# Mutating a minibinder against a SAM-dependent carboxyl methyltransferase

The target was a SAM-dependent carboxyl methyltransferase from Alphaproteobacteria.

Target sequence: MSDQQVQSGKSTEGMVDYNENSSAQLQLVRLLSPLVRDLVSSMDEPETEFKIVDYGCGPGVNSIEVVKPAIEACLEKFSNSPIVVCHSDQVGNDWNTLFELVEGPTGYTHISKNIRTTAAIGSFYNPVTSAASVSIGTCIFASHWLSQGIQLNSPGTIWFADLQGDARQIVDGIAQNDWTLFLLQRAQELRSGGYLVVGTLGSVPDPSEKNGIAASGRGIYRAIQAVAKAMIDDGLISHESLGSFLFSLWFMTEAEAKYALEQNDDLRDAFEICQINVKPAPIKADDIFKEHIDDPDTYAEKYVGYTQAFADSTLRTQLFSPNCDSAEMLDQLMAEFYSRLARFYEAETSKYACEVWHLVVVLRRK

Starting minibinder: MVRVVSNSDDNEAYIEKLSKVFEELFGEGIVLEVYVYKSPQNQVLLAYVSAFKDQKEIKNVVIFIEDIEKPIEELKEIIKS

Folding the sequences together gives this model.
């Protein structure tokens, strides 16, 4: 056997997230960092250890930047307390990238000898750690993915915000159950006086929209669907492939996020709501979409890279692979898709503009 | 006190009026976060306003910018809804 190194797929270094540090994800992290620092500064010293759980940690790029302020505030206030950081995700997470960042110069293990790093493998819809042990839990850009893949019979759209009727009610119910279960698990794990901070993609009321909401990414998901329909018209993919495809996600409104806390007796008894709101992502001068709007080719290239970073795997495995007899054909279809997507982005910059709203949930365990 | 984030110009008059109306509705000691946002898709201009007291959120509202210019009593009704 050759010494074939298995690589984790394509480079995800679309120029937006790796090199620019200007993505909407990073803007939320910069908003949450001082919040997390202030929360920790307001807390009482734990009896044993200050435990930080990073729920849905991913490769760590965003979540470490929220964990560090918690560590720093803890060291400032509780100089002798042991600190345990637990990074939680599924077994398939890129754990090597995470722990390289954690141990690296921009990580946190070098800050103090009092810091221990741990991992908890599994779904955060199940218990992640010991009851009443967590001082602060963070969940950054993780909770908007649904717990399960969803198969619907020709729903007419590829994402939740444009679903109608019974199809929409089914996905809505799954999303609300997921959120309720997520919160119930956190209620068991947080100690009295502990905090949960969730930062994720959200939606806002918008009466001009068919379902009354403007959801994050509406330009993106509608562009993806428009490109896929054009490819059907050209005979490149089947109508059945598109009709059976749905992104398994839900971007909650403020009202939806509050519902579980208002209607479930256990959650209402467990949590004080400090903050639940949805705001547009902060716009900065170095935002790649604003920076390049007057250079259509660069704008489209960066926007395709942004789209690839979160959608490529799902599109390959669930939308395009059923149309392919080989890996070579799949690569050709994906190249064609992204080429068309770039043209849609550059031709209709307002119609397919990237819009992001951040849902922030801050809860204190009673 | 008001903390403002904006992707649009000329929000000072909005901020002063919002601050006054929120103090009349919710009392002293209010911190406002105001995000002024213009949708690139339809050019609608909105204010996303969160009010905090003692670091706890007490109200969120999304207001059309042109509604902020309405008489104070009408704006109070919009904010209370």

All structures and binding effects described here were predicted by computation, and none was measured at the bench.

## The fourth strand

Round 1 introduced V62F on the binder's fourth strand, where Val62 had no persistent contact with the target. Relative to the parent, here the starting design, predicted binding deteriorated sharply. The variant could not be placed reliably on the target, so there were no contacts to explain the loss. Valine stayed.

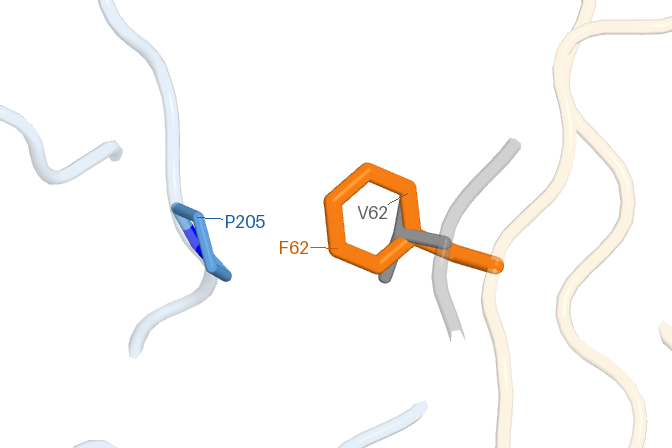
V62F, with the old side chain in gray, the new one in orange and target Pro205 in blue. In every panel, a dashed line is a polar contact in that particular model; a bond that most other predictions lack is treated as absent in the text.

Round 2 made K56R on the same strand, where Lys56 formed a salt bridge with target Glu272. Per the model, binding moved upward, and this variant became the parent. Arg56 kept the salt bridge and also lay against target Glu272 and Cys274. Its broad guanidinium group probably offered more contact surface than lysine's amine, enough to outweigh the nearby positive charge of target Arg364.

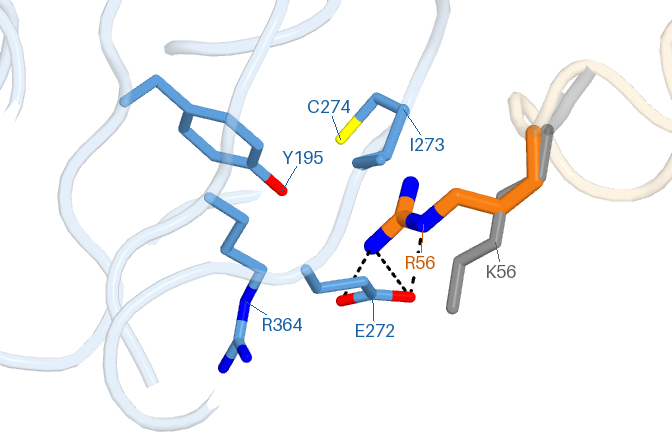
K56R beside target Glu272, Cys274 and Arg364.

Round 3 tried E57P. Binder Glu57 made a backbone-to-backbone hydrogen bond with target Cys274, rested against Gln275, and hydrogen-bonded to the target's Asn277 and Ile276 backbone. The computed effect on binding was a large reduction, and the mutation was dropped. No dependable bound arrangement emerged. Proline lacks an amide hydrogen and restricts the backbone, so it may have disrupted the pairing of binder and target strands while also removing the glutamate's side-chain bonds.

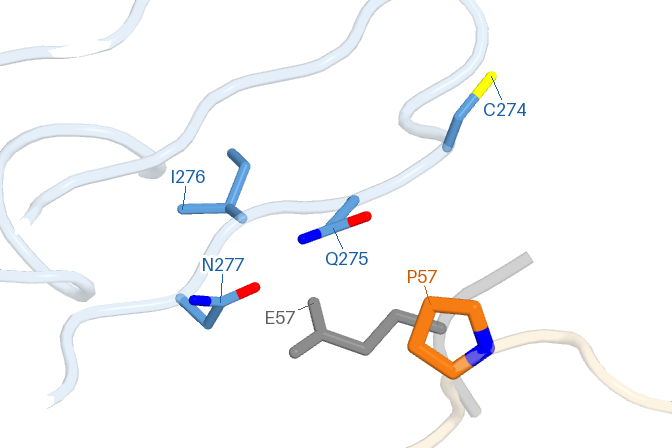
E57P along the target strand from Cys274 to Asn277.

## The loop after the second strand and the nearby sheet

Round 4 brought P40E to the loop, where binder Pro40 sat against target Ala353 and Glu355. The mutation was expected to lower affinity greatly, so proline was retained. The model found no convincing complex. A carboxylate beside target Glu355 could have been repelled, and the loop may also have missed proline's rigidity.

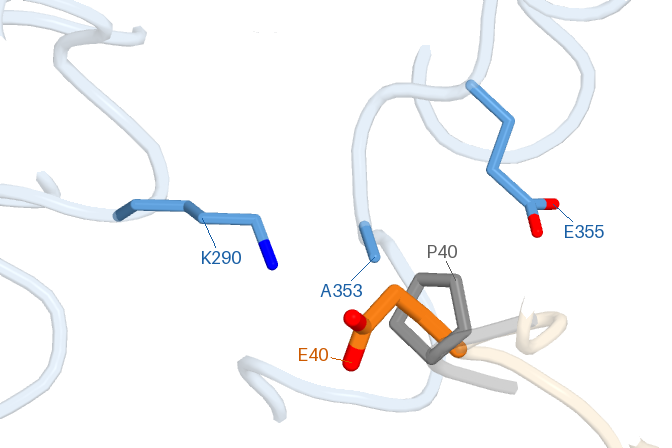
P40E near target Lys290, Ala353 and Glu355.

Round 5 made N42S in the same loop, where Asn42 only grazed target Asp206 and Ser208. What it produced was tighter predicted binding, and it was carried forward. Ser42 had no lasting contact with the target in this model, so the contacts did not explain the gain.

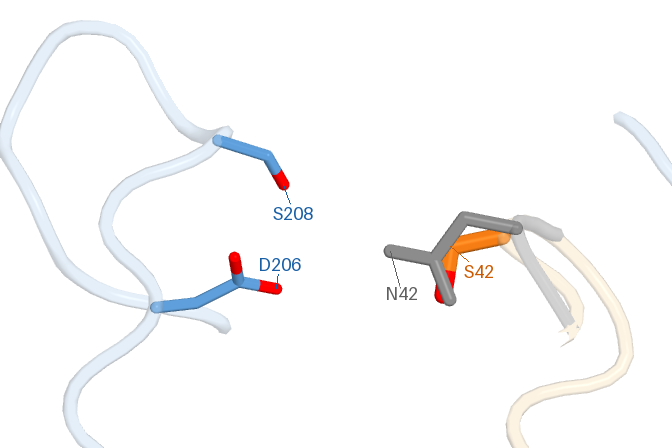
N42S near target Asp206 and Ser208.

Round 6 combined E12K in the first helix, L45E on the third strand and V62F on the fourth. None of the original residues consistently touched the target. Relative to the parent, predicted binding improved, and all three mutations were kept. Lys12 and Glu45 stayed out of the interface, while Phe62 settled against target Val204, Pro205 and Glu254, a partly nonpolar surface suited to an aromatic ring. Elsewhere, binder Ser42 gained a hydrogen bond to target Asp206, binder Val44 met target Asp206 and Pro207, and binder Gln41 lost its hydrogen bond and packing with target Glu355.

Phe62 was tempting to credit, but V62F alone had fared badly in round 1. Its effect apparently depended on context, whether the accompanying mutations or the earlier K56R and N42S, and the gain could not be assigned to any single change.

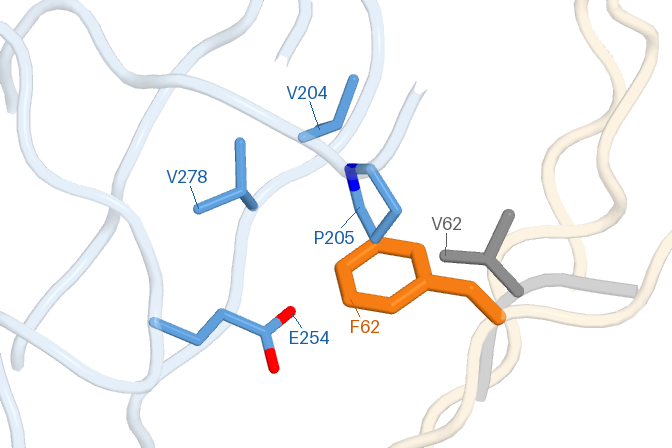
V62F among target Val204, Pro205, Glu254 and Val278.

## Along the target strand from Glu272 to Lys279

Round 7 tested R56F. Binder Arg56 contacted target Glu272 and Cys274, forming a salt bridge with the former, and sat close to target Arg364. Modelled binding moved neither up nor down to any clear degree, and the parent kept arginine. Phe56 still lay against Glu272 and Cys274, with neither the salt bridge nor the repulsion. Either those two effects roughly cancelled, or covering this surface mattered more than charge.

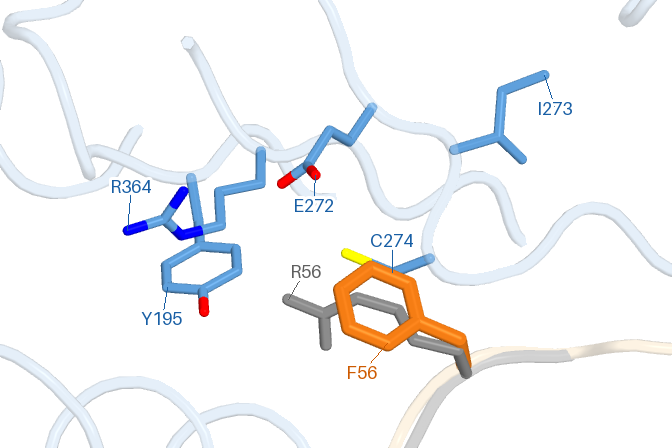
R56F with target Tyr195, Glu272, Cys274 and Arg364.

Round 8 made F52N on the third strand, where Phe52 leaned on target Gln275. Judged against the parent, the effect was a large reduction in predicted binding, and the mutation was set aside. The variant's position on the target was uncertain. Asparagine is small, polar and a poor strand former, so it could have cost both the contact and some support for the binder's sheet.

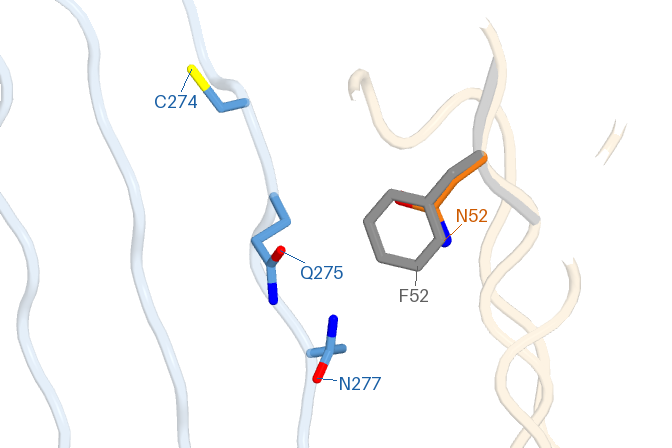
F52N, laid onto the parent's pose, with target Cys274, Gln275 and Asn277.

Round 9 combined L46A, F52V and R56K. In the binder, Leu46 on the third strand brushed target Pro205, Phe52 met target Gln275, and Arg56 engaged target Glu272 and Cys274. Together the mutations were expected to lower affinity substantially, and none was kept. Ala46 and Val52 made no sustained contact, and Lys56 scarcely reached Glu272. Binder Phe64 picked up target Pro205, but binder Glu57 lost its backbone bond to Cys274, and binder Tyr35 and Tyr37 lost their packing against target Lys279 and Glu355, respectively. Smaller side chains at 52 and 56 may have loosened the strand pairing, consistent with rounds 2 and 8, though the contributions were not separated.

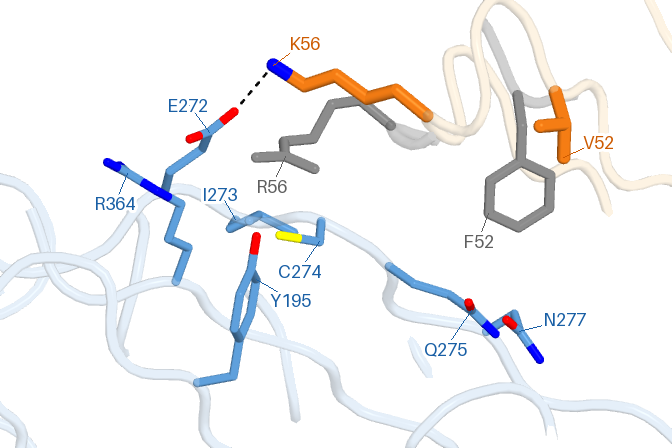
R56K and F52V facing target Glu272, Cys274, Gln275 and Asn277.

Round 10 brought together E33R, F52Y and R56F. Glu33, on the binder's second strand, formed a salt bridge with target Lys279, while Phe52 and Arg56 held the target's Gln275, Glu272 and Cys274 as before. What the set produced was much weaker predicted binding, and the parent stood. Arg33 only skimmed Lys279, Tyr52 lightly touched the target's Gln275, Asn277 and Lys279, and Phe56 rested on Cys274. Binder Tyr35 and Tyr37 lost the same packing as in round 9. Since R56F alone had been about neutral, suspicion fell on the charge reversal facing Lys279, the added hydroxyl at 52, or the combination.

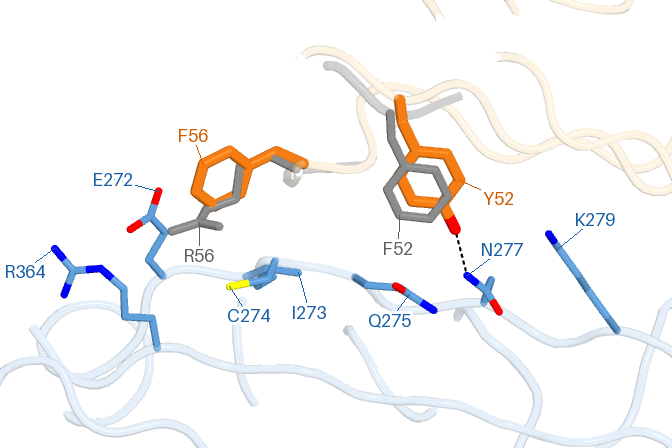
R56F and F52Y with target Glu272, Cys274, Gln275, Asn277 and Lys279.

Round 11 made N60A on the fourth strand, where Asn60 hydrogen-bonded to target Glu254 and lay against target Asn277. Relative to the parent, computed binding deteriorated markedly, and asparagine stayed. Ala60 made only glancing contact with those residues. Binder Arg56 also drew away from target Cys274 and Arg364, and binder Glu57 came off target Gln275. A methyl group cannot replace the amide's hydrogen bond, which may have helped seat this whole stretch of strand.

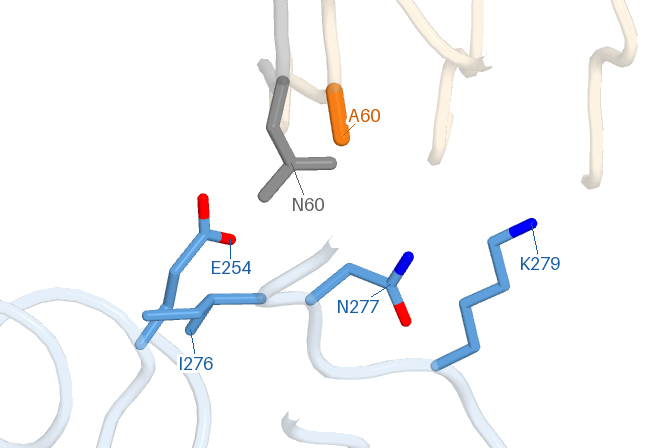
N60A near target Glu254, Ile276, Asn277 and Lys279.

## Around target Glu355 and Glu254

Round 12 returned to the loop with P40G, at a point when binder Pro40 rested on target Ala353. Per the model, binding moved steeply downward, and the mutation was discarded. No trustworthy placement was found. Because uncharged glycine fared badly, as glutamate had, repulsion could not be the whole story at this position. Loss of the proline ring, with its nonpolar contact and backbone restraint, was the likelier common cause.

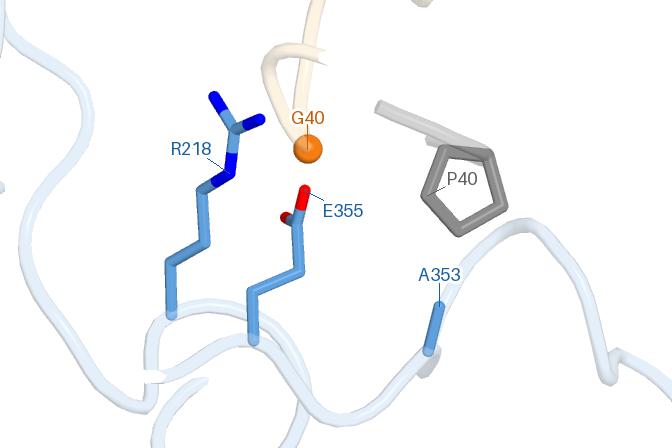
P40G, superposed on the parent's pose, with target Arg218, Ala353 and Glu355.

Round 13 combined Y37V, S50T and K59D, on the second, third and fourth strands. Binder Tyr37 contacted target Pro280, Glu355 and Trp357 and hydrogen-bonded to Glu355. Binder Ser50 hydrogen-bonded to target Lys279, and binder Lys59 had no regular partner on the target. The predicted effect on binding was a large reduction, and the set was rejected.

Val37 reached only Pro280, Thr50 preserved its hydrogen bond, and Asp59 remained unengaged. Binder Gln41 gained hydrogen bonds to the target's Glu355 and Ala353 backbone, but the binder lost Glu33's salt bridge and Tyr35's packing with target Lys279, along with Phe52's contact with target Gln275. Removal of the tyrosine was the most plausible cause, although it was never tested alone.

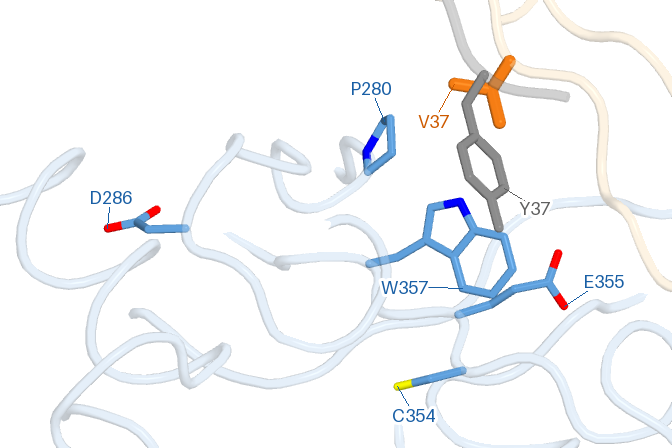
Y37V beside target Pro280, Glu355 and Trp357.

Round 14 tried N60D, again changing the asparagine that bonded to target Glu254 and touched target Asn277. The mutation was expected to lower affinity severely and was not adopted. Asp60 put a negative charge near Glu254, and binder Arg56 slipped off target Cys274. Aspartate is about the size of asparagine but, like alanine, has no side-chain hydrogen bond donor, so both results suggested that this position needed one.

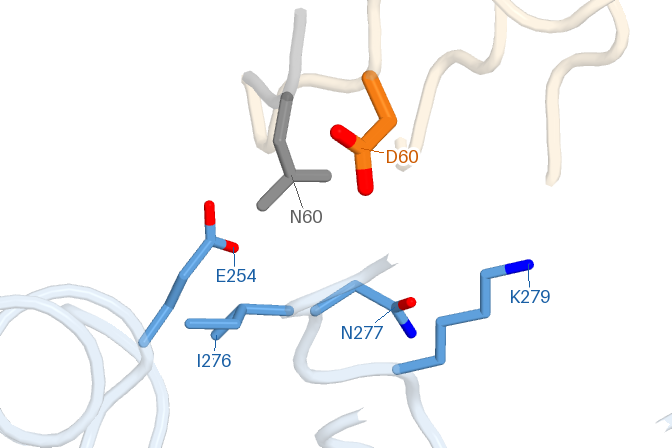
N60D with target Glu254, Ile276, Asn277 and Lys279.

## The patch around target Pro280 and Trp357

Round 15 combined Y35E, Y48R and R56K. Tyr35, on the binder's second strand, lay against target Lys279 and Pro280. Tyr48, on the third, contacted target Val204, Lys279, Pro280 and Trp357 and hydrogen-bonded to the tryptophan, while binder Arg56 held target Glu272 and Cys274. What these mutations produced was far weaker modelled binding, so the parent was unchanged. The complex could not be modelled with confidence. Replacing aromatic rings with charges probably suited this largely nonpolar patch poorly, though R56K also undid an earlier gain.

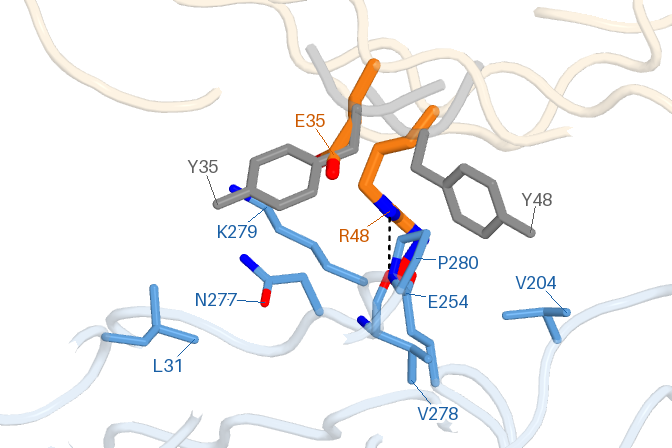
Y48R and Y35E near target Val204, Lys279 and Pro280.

Round 16 made Y48R alone, replacing the ring that sat among target Val204, Lys279, Pro280 and Trp357. Relative to the parent, predicted binding deteriorated drastically, and tyrosine was retained. No reliable binding mode appeared, so this mutation was sufficient for a loss like that of round 15, leaving the effect of Y35E unresolved. Arginine probably could not reproduce the ring's fit, and it would have brought a positive charge close to target Lys279.

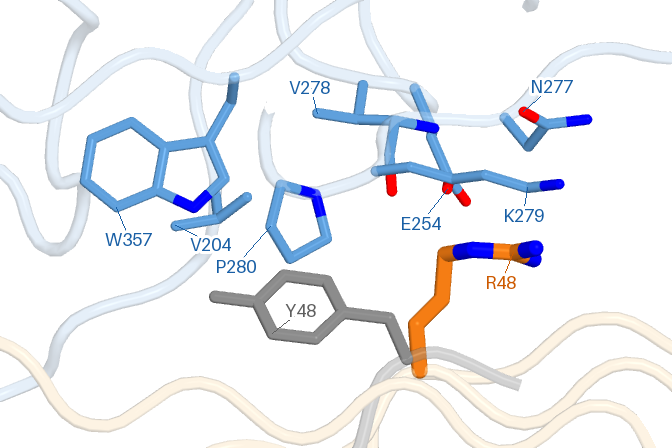
Y48R among target Val204, Lys279, Pro280 and Trp357.

## The interface as a whole

The best design was the parent established in round 6, carrying E12K, N42S, L45E, K56R and V62F. It was predicted to bind far better than the starting design, and its interface was modelled with confidence.

Final sequence: MVRVVSNSDDNKAYIEKLSKVFEELFGEGIVLEVYVYKSPQSQVELAYVSAFKDQREIKNVFIFIEDIEKPIEELKEIIKS

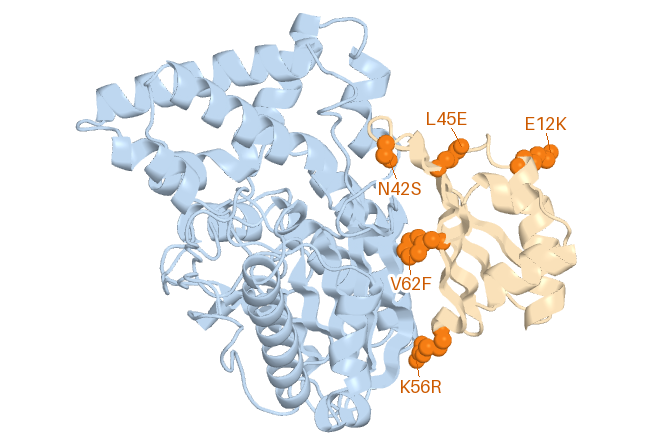
The final complex, with the target in pale blue, the binder in pale orange and side chains that differ from the start as orange spheres.

The predictions favored a binder sheet presenting aromatic rings to the target's Lys279, Pro280 and Trp357. The evidence was most direct for binder Tyr48, since Tyr35 and Tyr37 were changed only in combinations. Beside these rings, binder Glu33 and Ser50 gave target Lys279 an acidic partner and a hydroxyl.

Along the target strand, the models favored binder Glu57 with its backbone paired to target Cys274, phenylalanine at binder position 52, and a large, flat side chain at 56, where arginine and phenylalanine did about equally well. They also favored binder Asn60 as a neutral donor to target Glu254, and a binder loop with Pro40 and Ser42. Binder Phe62 covered target Val204 and Pro205, but was favored only in company with the other retained mutations.

The changes to avoid, on these predictions, were proline in the paired strand, glycine or glutamate in place of the loop proline, alanine or aspartate opposite target Glu254, and small or charged replacements for the interface aromatics, particularly a positive charge near target Lys279.